Nanobody replacements at the surface of a Psychrobacter methyltransferase domain

The binder covers a largely hydrophobic surface of β-strands, with adjoining helix and loops, on the SAM-dependent MTase RsmB/NOP-type domain-containing protein from an unclassified Psychrobacter. All structures and effects on binding are computed rather than measured, reflecting a prediction model's judgement of the interface.

Target sequence: MRTEEDIEQTALLQADILHNLWPQLKAGGYLLYVTCSILKQENVEQMQDFITHHNDAAVIEFTEACNWGIAQTIGRQCLPIDSESGDGFYYALLQKTAE

Starting nanobody (VHH) sequence: EVQLVESGGGLVQAGDSLRLSCTASGRTSGILVTAWFRQAPGKEREFVSVIFLAFGYTDYADSVRGRFSISADSAKNTVYLQMNSLKPEDTAVYYCAVILASGPVVVNPAAAMDHWGQGTQVTVSS

Computed backbone of the complex, before any changes:
């Protein structure tokens, strides 16, 4: 079982990676965020925080045809029971808007 | 261990159509994104089109929007690029590339792609 401190450190690292990558993205470009985690602190909460701090980030919604996993406020969460490997995955897609 | 093979290139006349295929083999279950890039002689490689497979979302460079269409056949591990109304300026080597990585990935820069095909030549004569 991971401790709360371990989770916080992982979330901080993810945030640093995102902040370093975002400036490299051209307007109209995409950031695909995929983790093998089921923890909201690493997944949907990370994306919510990112959107709050980046007014040029727009969420790309899944299509109506997408019926796998669990829709989150941002992105979708695949649970371990829904995967052949037993891993959970989180998927979110952002686009950098033109100013 | 993913291998990508492009096919369908050739010499055509302006206004013609071609369909390129990018077939993946090996450990294909982790492919999240497939994109097409092209490189004309003496120019930098440029983005053409992308499909975000799990999302069912597609996008295109402005220069090809409305003329090119990207699609996927997951049963065949193949992504297609339908190129209509071809112009001489579409002449290039076309490459498919995929992203397998987990974690944050920036799609527009070619450096984000994990695996590249060998390329297929498309030549459009006037």
């Amino acid at each position: 079982m991971r401790t709360e401190e371990d989770i916080e450190q992982t979330a901080l690292l993810q945030a640093d990676i995102l902040h370093n990558l975002w400036p490299q993205l051209k307007a109209g470009g995409y950031l695909l965020y995929v983790t093998c985690s089921i923890l909201k602190q690493e997944n949907v909460e990370q994306m919510q925080d990112f959107i709050t701090h980046h007014n040029d980030a727009a969420v790309i919604e899944f299509t109506e045809a997408c019926n796998w996993g669990i829709a989150q406020t941002i992105g979708r969460q695949c649970l371990p029971i829904d995967s052949e490997s037993g891993d959970g995955f989180y998927y979110a897609l952002l686009q950098k808007t033109a100013e | 261990e993913v291998q990508l093979v492009e096919s369908g290139g050739g010499l055509v006349q302006a206004g013609d159509s071609l369909r390129l295929s990018c077939t993946a083999s090996g450990r294909t279950s982790g492919i999240l994104v497939t994109a097409w890039f092209r490189q004309a002689p003496g120019k930098e490689r440029e983005f053409v089109s992308v499909i975000f497979l799990a999302f069912g979302y597609t996008d295109y460079a402005d220069s090809v929007r409305g003329r090119f269409s990207i699609s996927a056949d997951s049963a065949k591990n193949t992504v297609y690029l339908q190129m209509n109304s071809l112009k001489p300026e579409d002449t290039a080597v076309y490459y498919c590339a995929v992203i397998l990585a987990s974690g944050p990935v920036v799609v527009n820069p070619a450096a984000a792609m994990d695996h590249w095909g060998q390329g297929t030549q498309v030549t459009v004569s006037s």

Numbering is sequential along each chain and follows no antibody scheme. At the start, the binder's CDR3 makes backbone hydrogen bonds along the target strand bearing Tyr30, Leu32 and Val34. In CDR2, Phe55 rests among hydrophobic target residues, while Phe52, Tyr57 and Asp59 gather around target Tyr30.

1. Y57H in CDR2, with A101Q and P109V in CDR3, gives a better predicted binder than the starting design. His57 preserves the tyrosine's hydrogen bond to target Tyr30 and its packing with Tyr30 and Ile60. Neither Ala101 nor Pro109 has a steady contact, whereas Gln101 meets target Val34, Phe89 and Tyr91, hydrogen bonding to the last. Val109, which has the backbone NH that proline lacks, pairs with the backbone of target Tyr30. Any of the replacements may contribute, and all are carried forward.

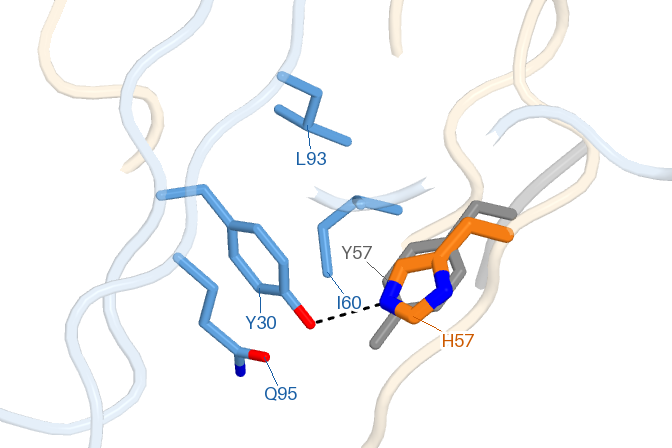
Y57H beside target Tyr30, Ile60, Leu93 and Gln95, with the old side chain gray, the new one orange and target residues blue. These views use one predicted model apiece and draw its polar contacts as dashes; a bond that most other predictions lack is treated as absent in the text.

2. L32F in CDR1 and V109I in CDR3 together rank lower than the best design so far. The phenylalanine trades contact with target Leu32 for Val34 and Phe89, while binder Gln101 loses its hydrogen bond to target Tyr91, perhaps crowded by the ring. Ile109 gives up valine's backbone bond and packing with target Tyr30. Neither replacement is kept.

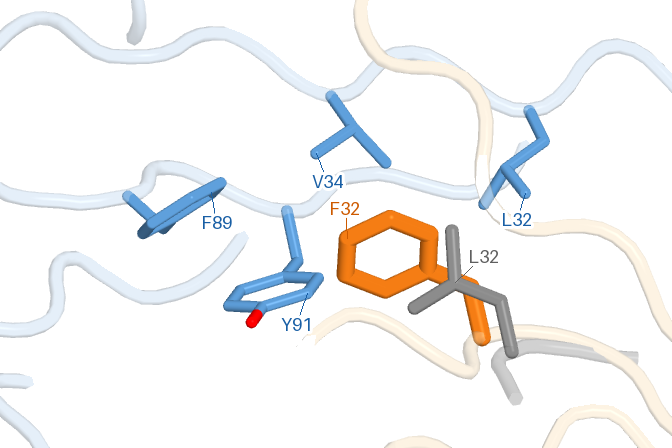
L32F with target Leu32, Val34, Phe89 and Tyr91.

3. F55S and D59E, both in CDR2, bring a large predicted loss. Beforehand, Phe55 lies against target Leu32, Phe62, Tyr91, Ala92 and Leu93, and Asp59 hydrogen bonds to target Tyr30. The mutant cannot be placed reliably, so its contacts are unknown. A small polar serine would probably leave the hydrophobic patch unfilled, although the longer acid at 59 may also matter.

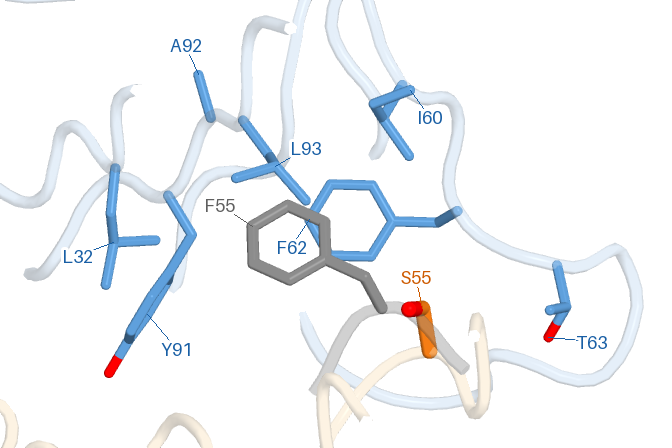
F55S laid onto the earlier pose, among target Leu32, Phe62, Tyr91, Ala92 and Leu93.

4. With V106P and V109Y in CDR3, the mutant ranks far worse. Val106 packs against target Ile17 and Tyr33, but Pro106 only grazes Leu25, Tyr30 and Leu31. Tyr109 leaves target Tyr30 for a hydrogen bond to the backbone of Gln24. The pose shifts, and binder Val105 and Val107 lose their backbone bonds to the target, suggesting that proline, the bulky tyrosine or both disrupt strand pairing.

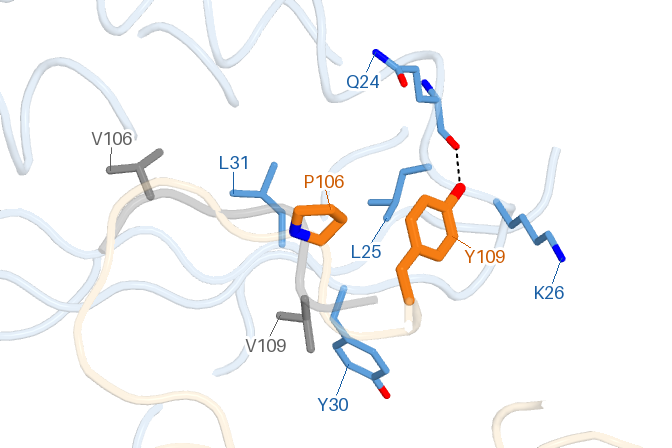
V106P and V109Y near target Gln24, Leu25, Tyr30 and Leu31, with the old binder laid onto the new pose.

5. The CDR3 replacements G103P and V105M are predicted to stabilize the complex. Where glycine only brushes target Val34, Pro103 lies against Val34, Thr35, Cys36 and Phe89. Met105 retains valine's backbone bond and packing with target Val34. Proline plausibly adds surface and stiffens the loop, though its share cannot be separated from methionine's. Both enter the best design so far.

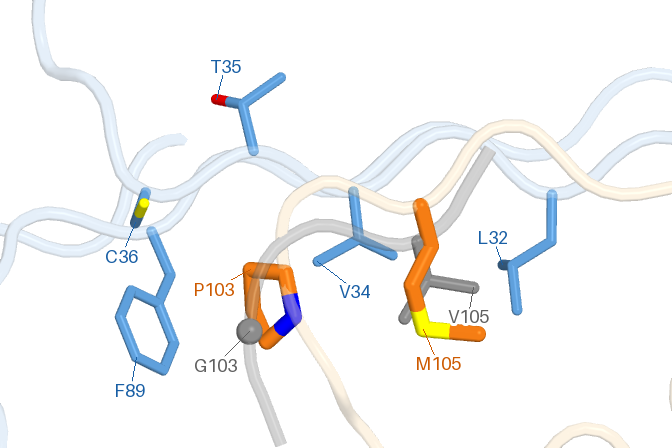
G103P and V105M with target Leu32, Val34, Thr35, Cys36 and Phe89.

6. P103S and M105R, at the same positions, make a poorer predicted binder. Ser103 holds none of proline's contacts steadily, and Arg105 keeps the backbone bond to target Val34 without methionine's packing. Binder Phe55 and Val107 also lose touch with target Leu32. The lost nonpolar contact may outweigh the packing gained elsewhere.

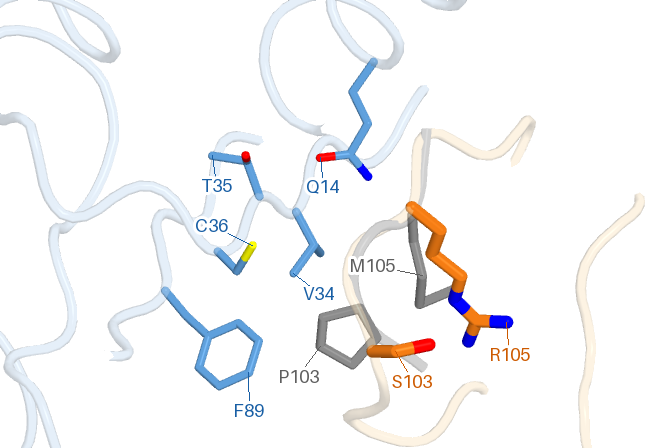
P103S and M105R with target Gln14, Val34, Thr35, Cys36 and Phe89.

7. In CDR2, F52W combined with G56Q ranks worse. Trp52 adds target Leu32 to phenylalanine's contacts with Tyr30 and Leu93, and Gln56 rests on target Thr63, which glycine scarcely reaches. However, binder Phe55 loses its packing with target Leu32 and its backbone bond to Thr63. The larger side chains appear to gain contact at their neighbour's expense.

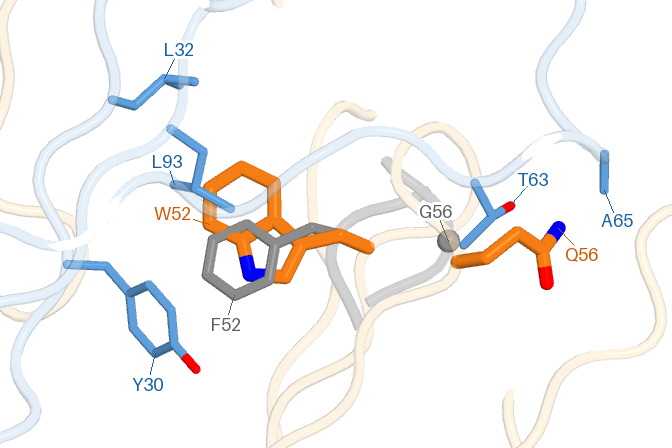
F52W and G56Q with target Tyr30, Leu32, Thr63 and Leu93.

8. P103V and M105S in CDR3 produce a predicted loss. Val103 makes only glancing contact with target Val34, so a nonpolar residue of similar size does not reproduce proline's fit here. Ser105 keeps the backbone bond to target Val34 but no longer packs against it. New contacts from binder Pro104 to target Thr35 and Cys36 apparently do not compensate.

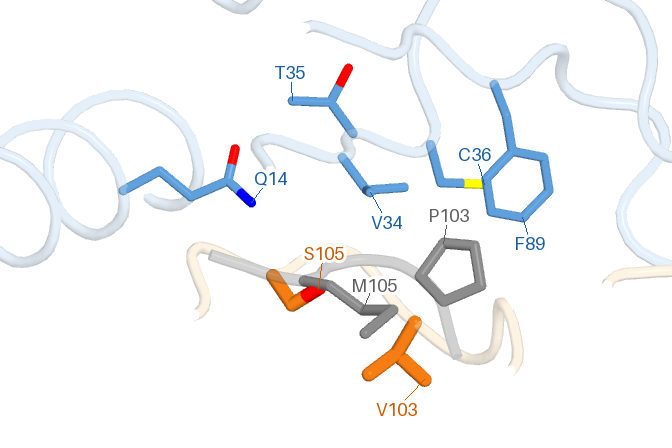
P103V and M105S with target Gln14, Val34, Thr35, Cys36 and Phe89.

9. The mutant carrying P104Q and N108D in CDR3 ranks higher. Gln104, like proline, only skims the target, and Asp108 keeps asparagine's contact with target Leu25 but not Leu21. Binder Pro103 gains a backbone bond to target Cys36 while leaving Val34 and Phe89. Removing the adjacent proline may free the loop to form that bond, but the contacts give no clear explanation. Both replacements are retained.

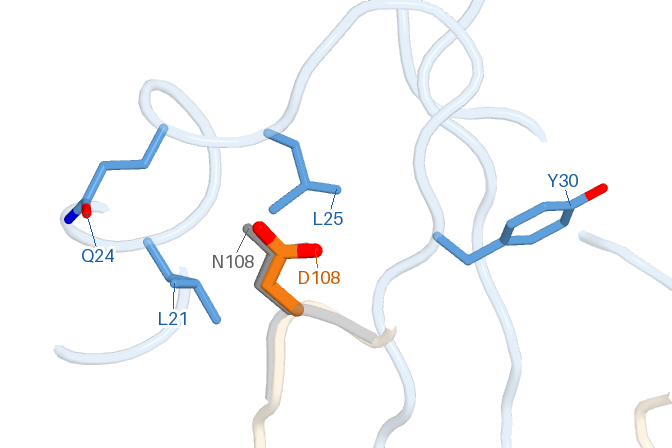
N108D with target Leu21, Gln24, Leu25 and Tyr30.

10. G56L in CDR2 and D108R in CDR3 are predicted to destabilize the complex greatly. In the best design so far, Gly56 lightly touches target Thr63 and Asp108 lies against target Leu25. No dependable pose emerges for the mutant, so contacts cannot explain the result. Lost backbone freedom at 56 and a longer, oppositely charged side chain at 108 are both possible causes.

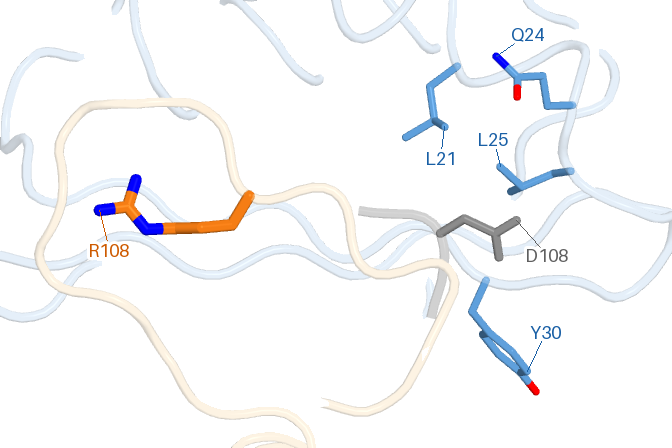
D108R laid onto the earlier pose, near target Leu21, Gln24, Leu25 and Tyr30.

11. Pairing D59Q in CDR2 with M105W in CDR3 yields a far poorer predicted binder. Gln59 engages target Tyr30 as aspartate does. Trp105, however, lies against target Gln14 and Ile17 in the helix and lacks methionine's backbone bond to Val34, while binder Pro103 detaches from target Cys36. The large indole may pull this stretch of CDR3 off the strand.

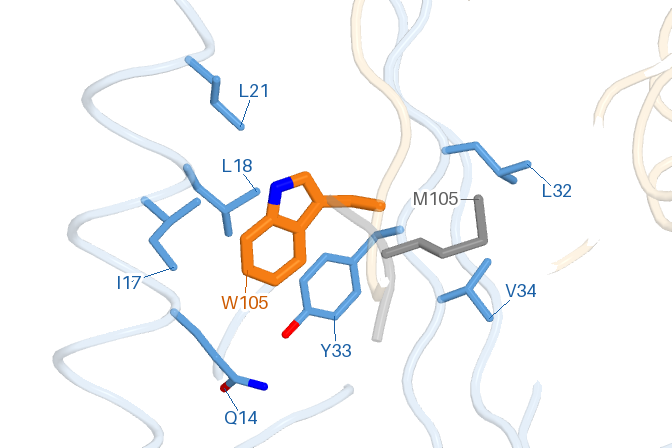
M105W with target Gln14, Ile17, Tyr33 and Val34.

12. G56D in CDR2, together with P103S and V107A in CDR3, ranks lower. Asp56 remains at the fringe of target Thr63, and Ser103 preserves proline's contacts with target Cys36. The shorter Ala107 keeps its backbone bond to target Leu32 but loses valine's packing. Binder Phe55 also shifts from target Leu32, Thr63 and Tyr91 toward Ile60, so the cost may arise in either loop.

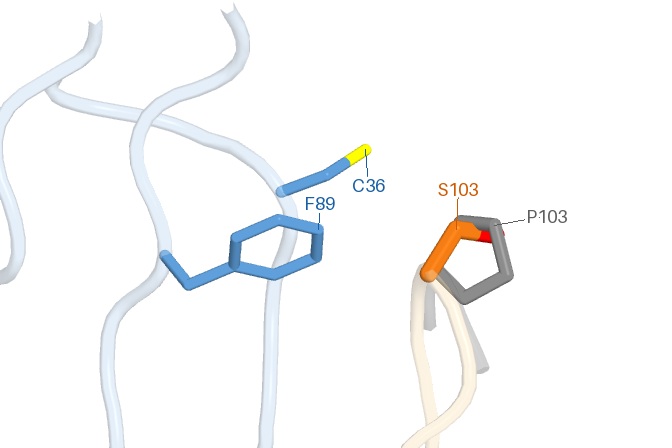
P103S with target Cys36 and Phe89.

13. A54L in CDR2 and Q104M in CDR3 leave the ranking essentially unchanged. Leu54 extends alanine's contact with target Trp68 to Tyr91, and Met104 settles against target Gln14, which glutamine only brushes. The extra packing brings no evident net benefit, and the best design so far stands.

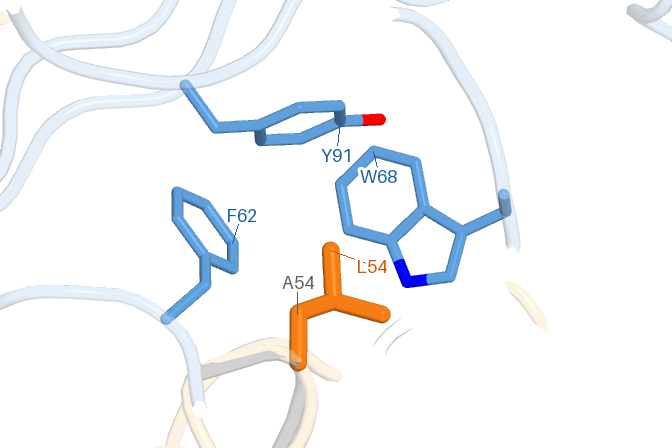
A54L with target Phe62, Trp68 and Tyr91.

14. Q101L and V107Y in CDR3 amount to a predicted loss. Leu101 still touches target Phe89 but leaves Tyr91, lacking glutamine's hydrogen-bonding amide. Tyr107 adds target Val34 to valine's contacts with Leu32, yet binder Pro103 separates from target Cys36 and binder Leu32 from target Tyr91. The added hydrophobic contact seems a poor exchange for the lost hydrogen bonds.

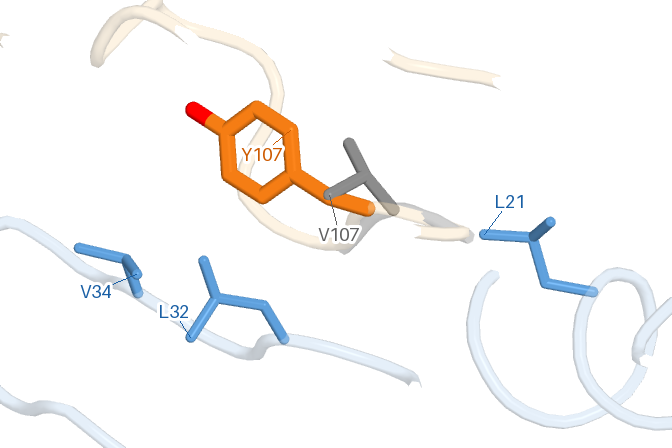
V107Y with target Leu21, Leu32 and Val34.

15. With L32Y in CDR1 and P103L in CDR3, the mutant ranks far lower. Tyr32 keeps leucine's packing with target Tyr91, adds a hydrogen bond to it and reaches Val34. Leu103 retains the backbone bond to target Cys36 but loses proline's packing there. These modest changes do not account for the size of the drop.

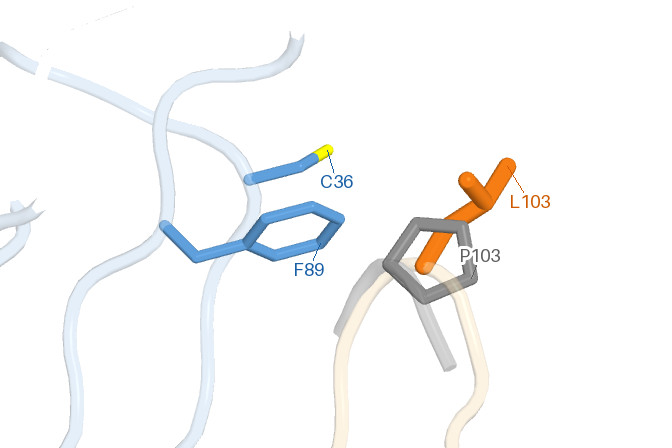
P103L with target Cys36 and Phe89.

16. L32Y in CDR1, now with Q104S in CDR3, gives a large predicted loss. Tyr32 hydrogen bonds to target Tyr91 and spreads onto target Leu32 and Val34, while Ser104 stays as peripheral as glutamine. Binder Gln101 loses its packing with target Phe89 and Tyr91, as does binder Pro103 with target Cys36. Every mutant with a ring at binder position 32 ranks worse, which suggests crowding, although none tests the ring alone.

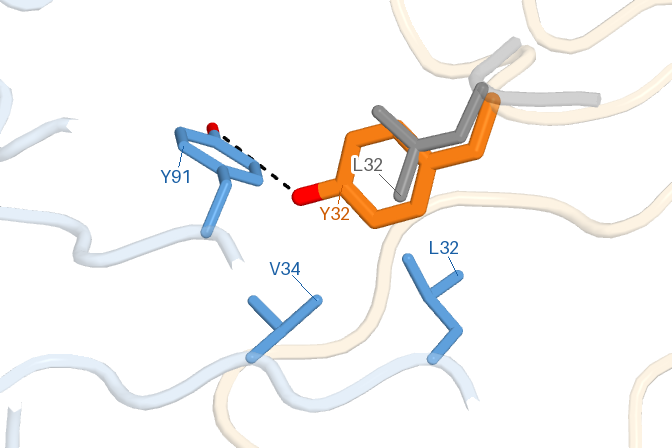
L32Y with target Leu32, Val34 and Tyr91.

17. Q101R and M105Q in CDR3 are predicted to be roughly neutral. Arg101 reproduces glutamine's packing with target Phe89 and Tyr91 and its hydrogen bond to Tyr91, as a long side chain with a polar tip can. Gln105 keeps the backbone bond to target Val34 without methionine's packing. Neither is carried forward.

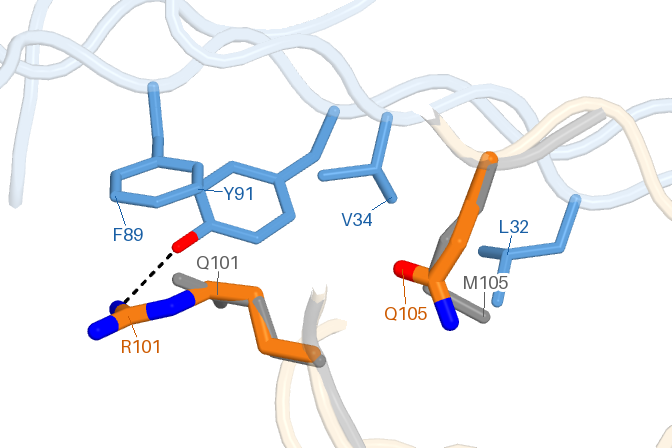
Q101R and M105Q with target Leu32, Val34, Phe89 and Tyr91.

18. A54L in CDR2 with V106I in CDR3 ranks better, and both are kept. Leu54 again reaches target Tyr91 as well as Trp68. Ile106 preserves valine's contacts with target Ile17, Leu18, Leu31 and Tyr33 and adds Gln14, offering more length with the same strand-favoring β-branching. The neutral result for A54L in mutant 13 hints that isoleucine matters, but Q104M could have masked a benefit there.

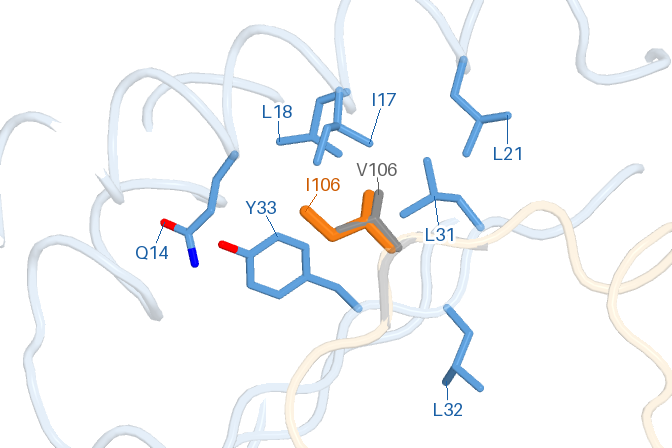
V106I with target Gln14, Ile17, Leu18, Leu31 and Tyr33.

Mutant 18 is the best design overall, ranking far above the start with a confidently predicted interface. It carries A54L, Y57H, A101Q, G103P, P104Q, V105M, V106I, N108D and P109V.

Final sequence: EVQLVESGGGLVQAGDSLRLSCTASGRTSGILVTAWFRQAPGKEREFVSVIFLLFGHTDYADSVRGRFSISADSAKNTVYLQMNSLKPEDTAVYYCAVILQSPQMIVDVAAAMDHWGQGTQVTVSS

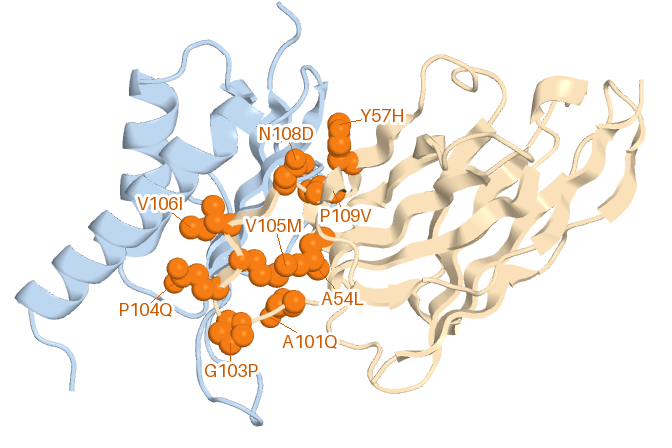
The whole final complex, with the target pale blue, the binder pale orange and side chains that differ from the start as orange spheres.

The predictions favor a CDR3 that runs along the target strand, with binder positions 103, 105, 107 and 109 making backbone bonds to target Cys36, Val34, Leu32 and Tyr30, respectively. The preferred combination has proline at 103, a flexible methionine at 105, valines at 107 and 109, and aspartate at 108. Isoleucine at 106 packs between the target's helix and strand. Position 101 suits a long hydrogen-bonding side chain, glutamine or arginine, beside target Tyr91.

In CDR2, they favor Phe55 on the hydrophobic patch around target Phe62 and Tyr91, flanked by leucine at 54 and glycine at 56. Binder Phe52 covers target Tyr30, with hydrogen-bonding partners for that tyrosine at 57 and 59.

The changes to avoid, each seen only alongside other replacements, are aromatic residues at binder positions 32, 105, 107 and 109, tryptophan at 52, serine at 55, a side chain at 56, proline at 106 and arginine at 108. Added bulk is disfavored when it comes at the cost of the backbone pairing or the seating of binder Phe55.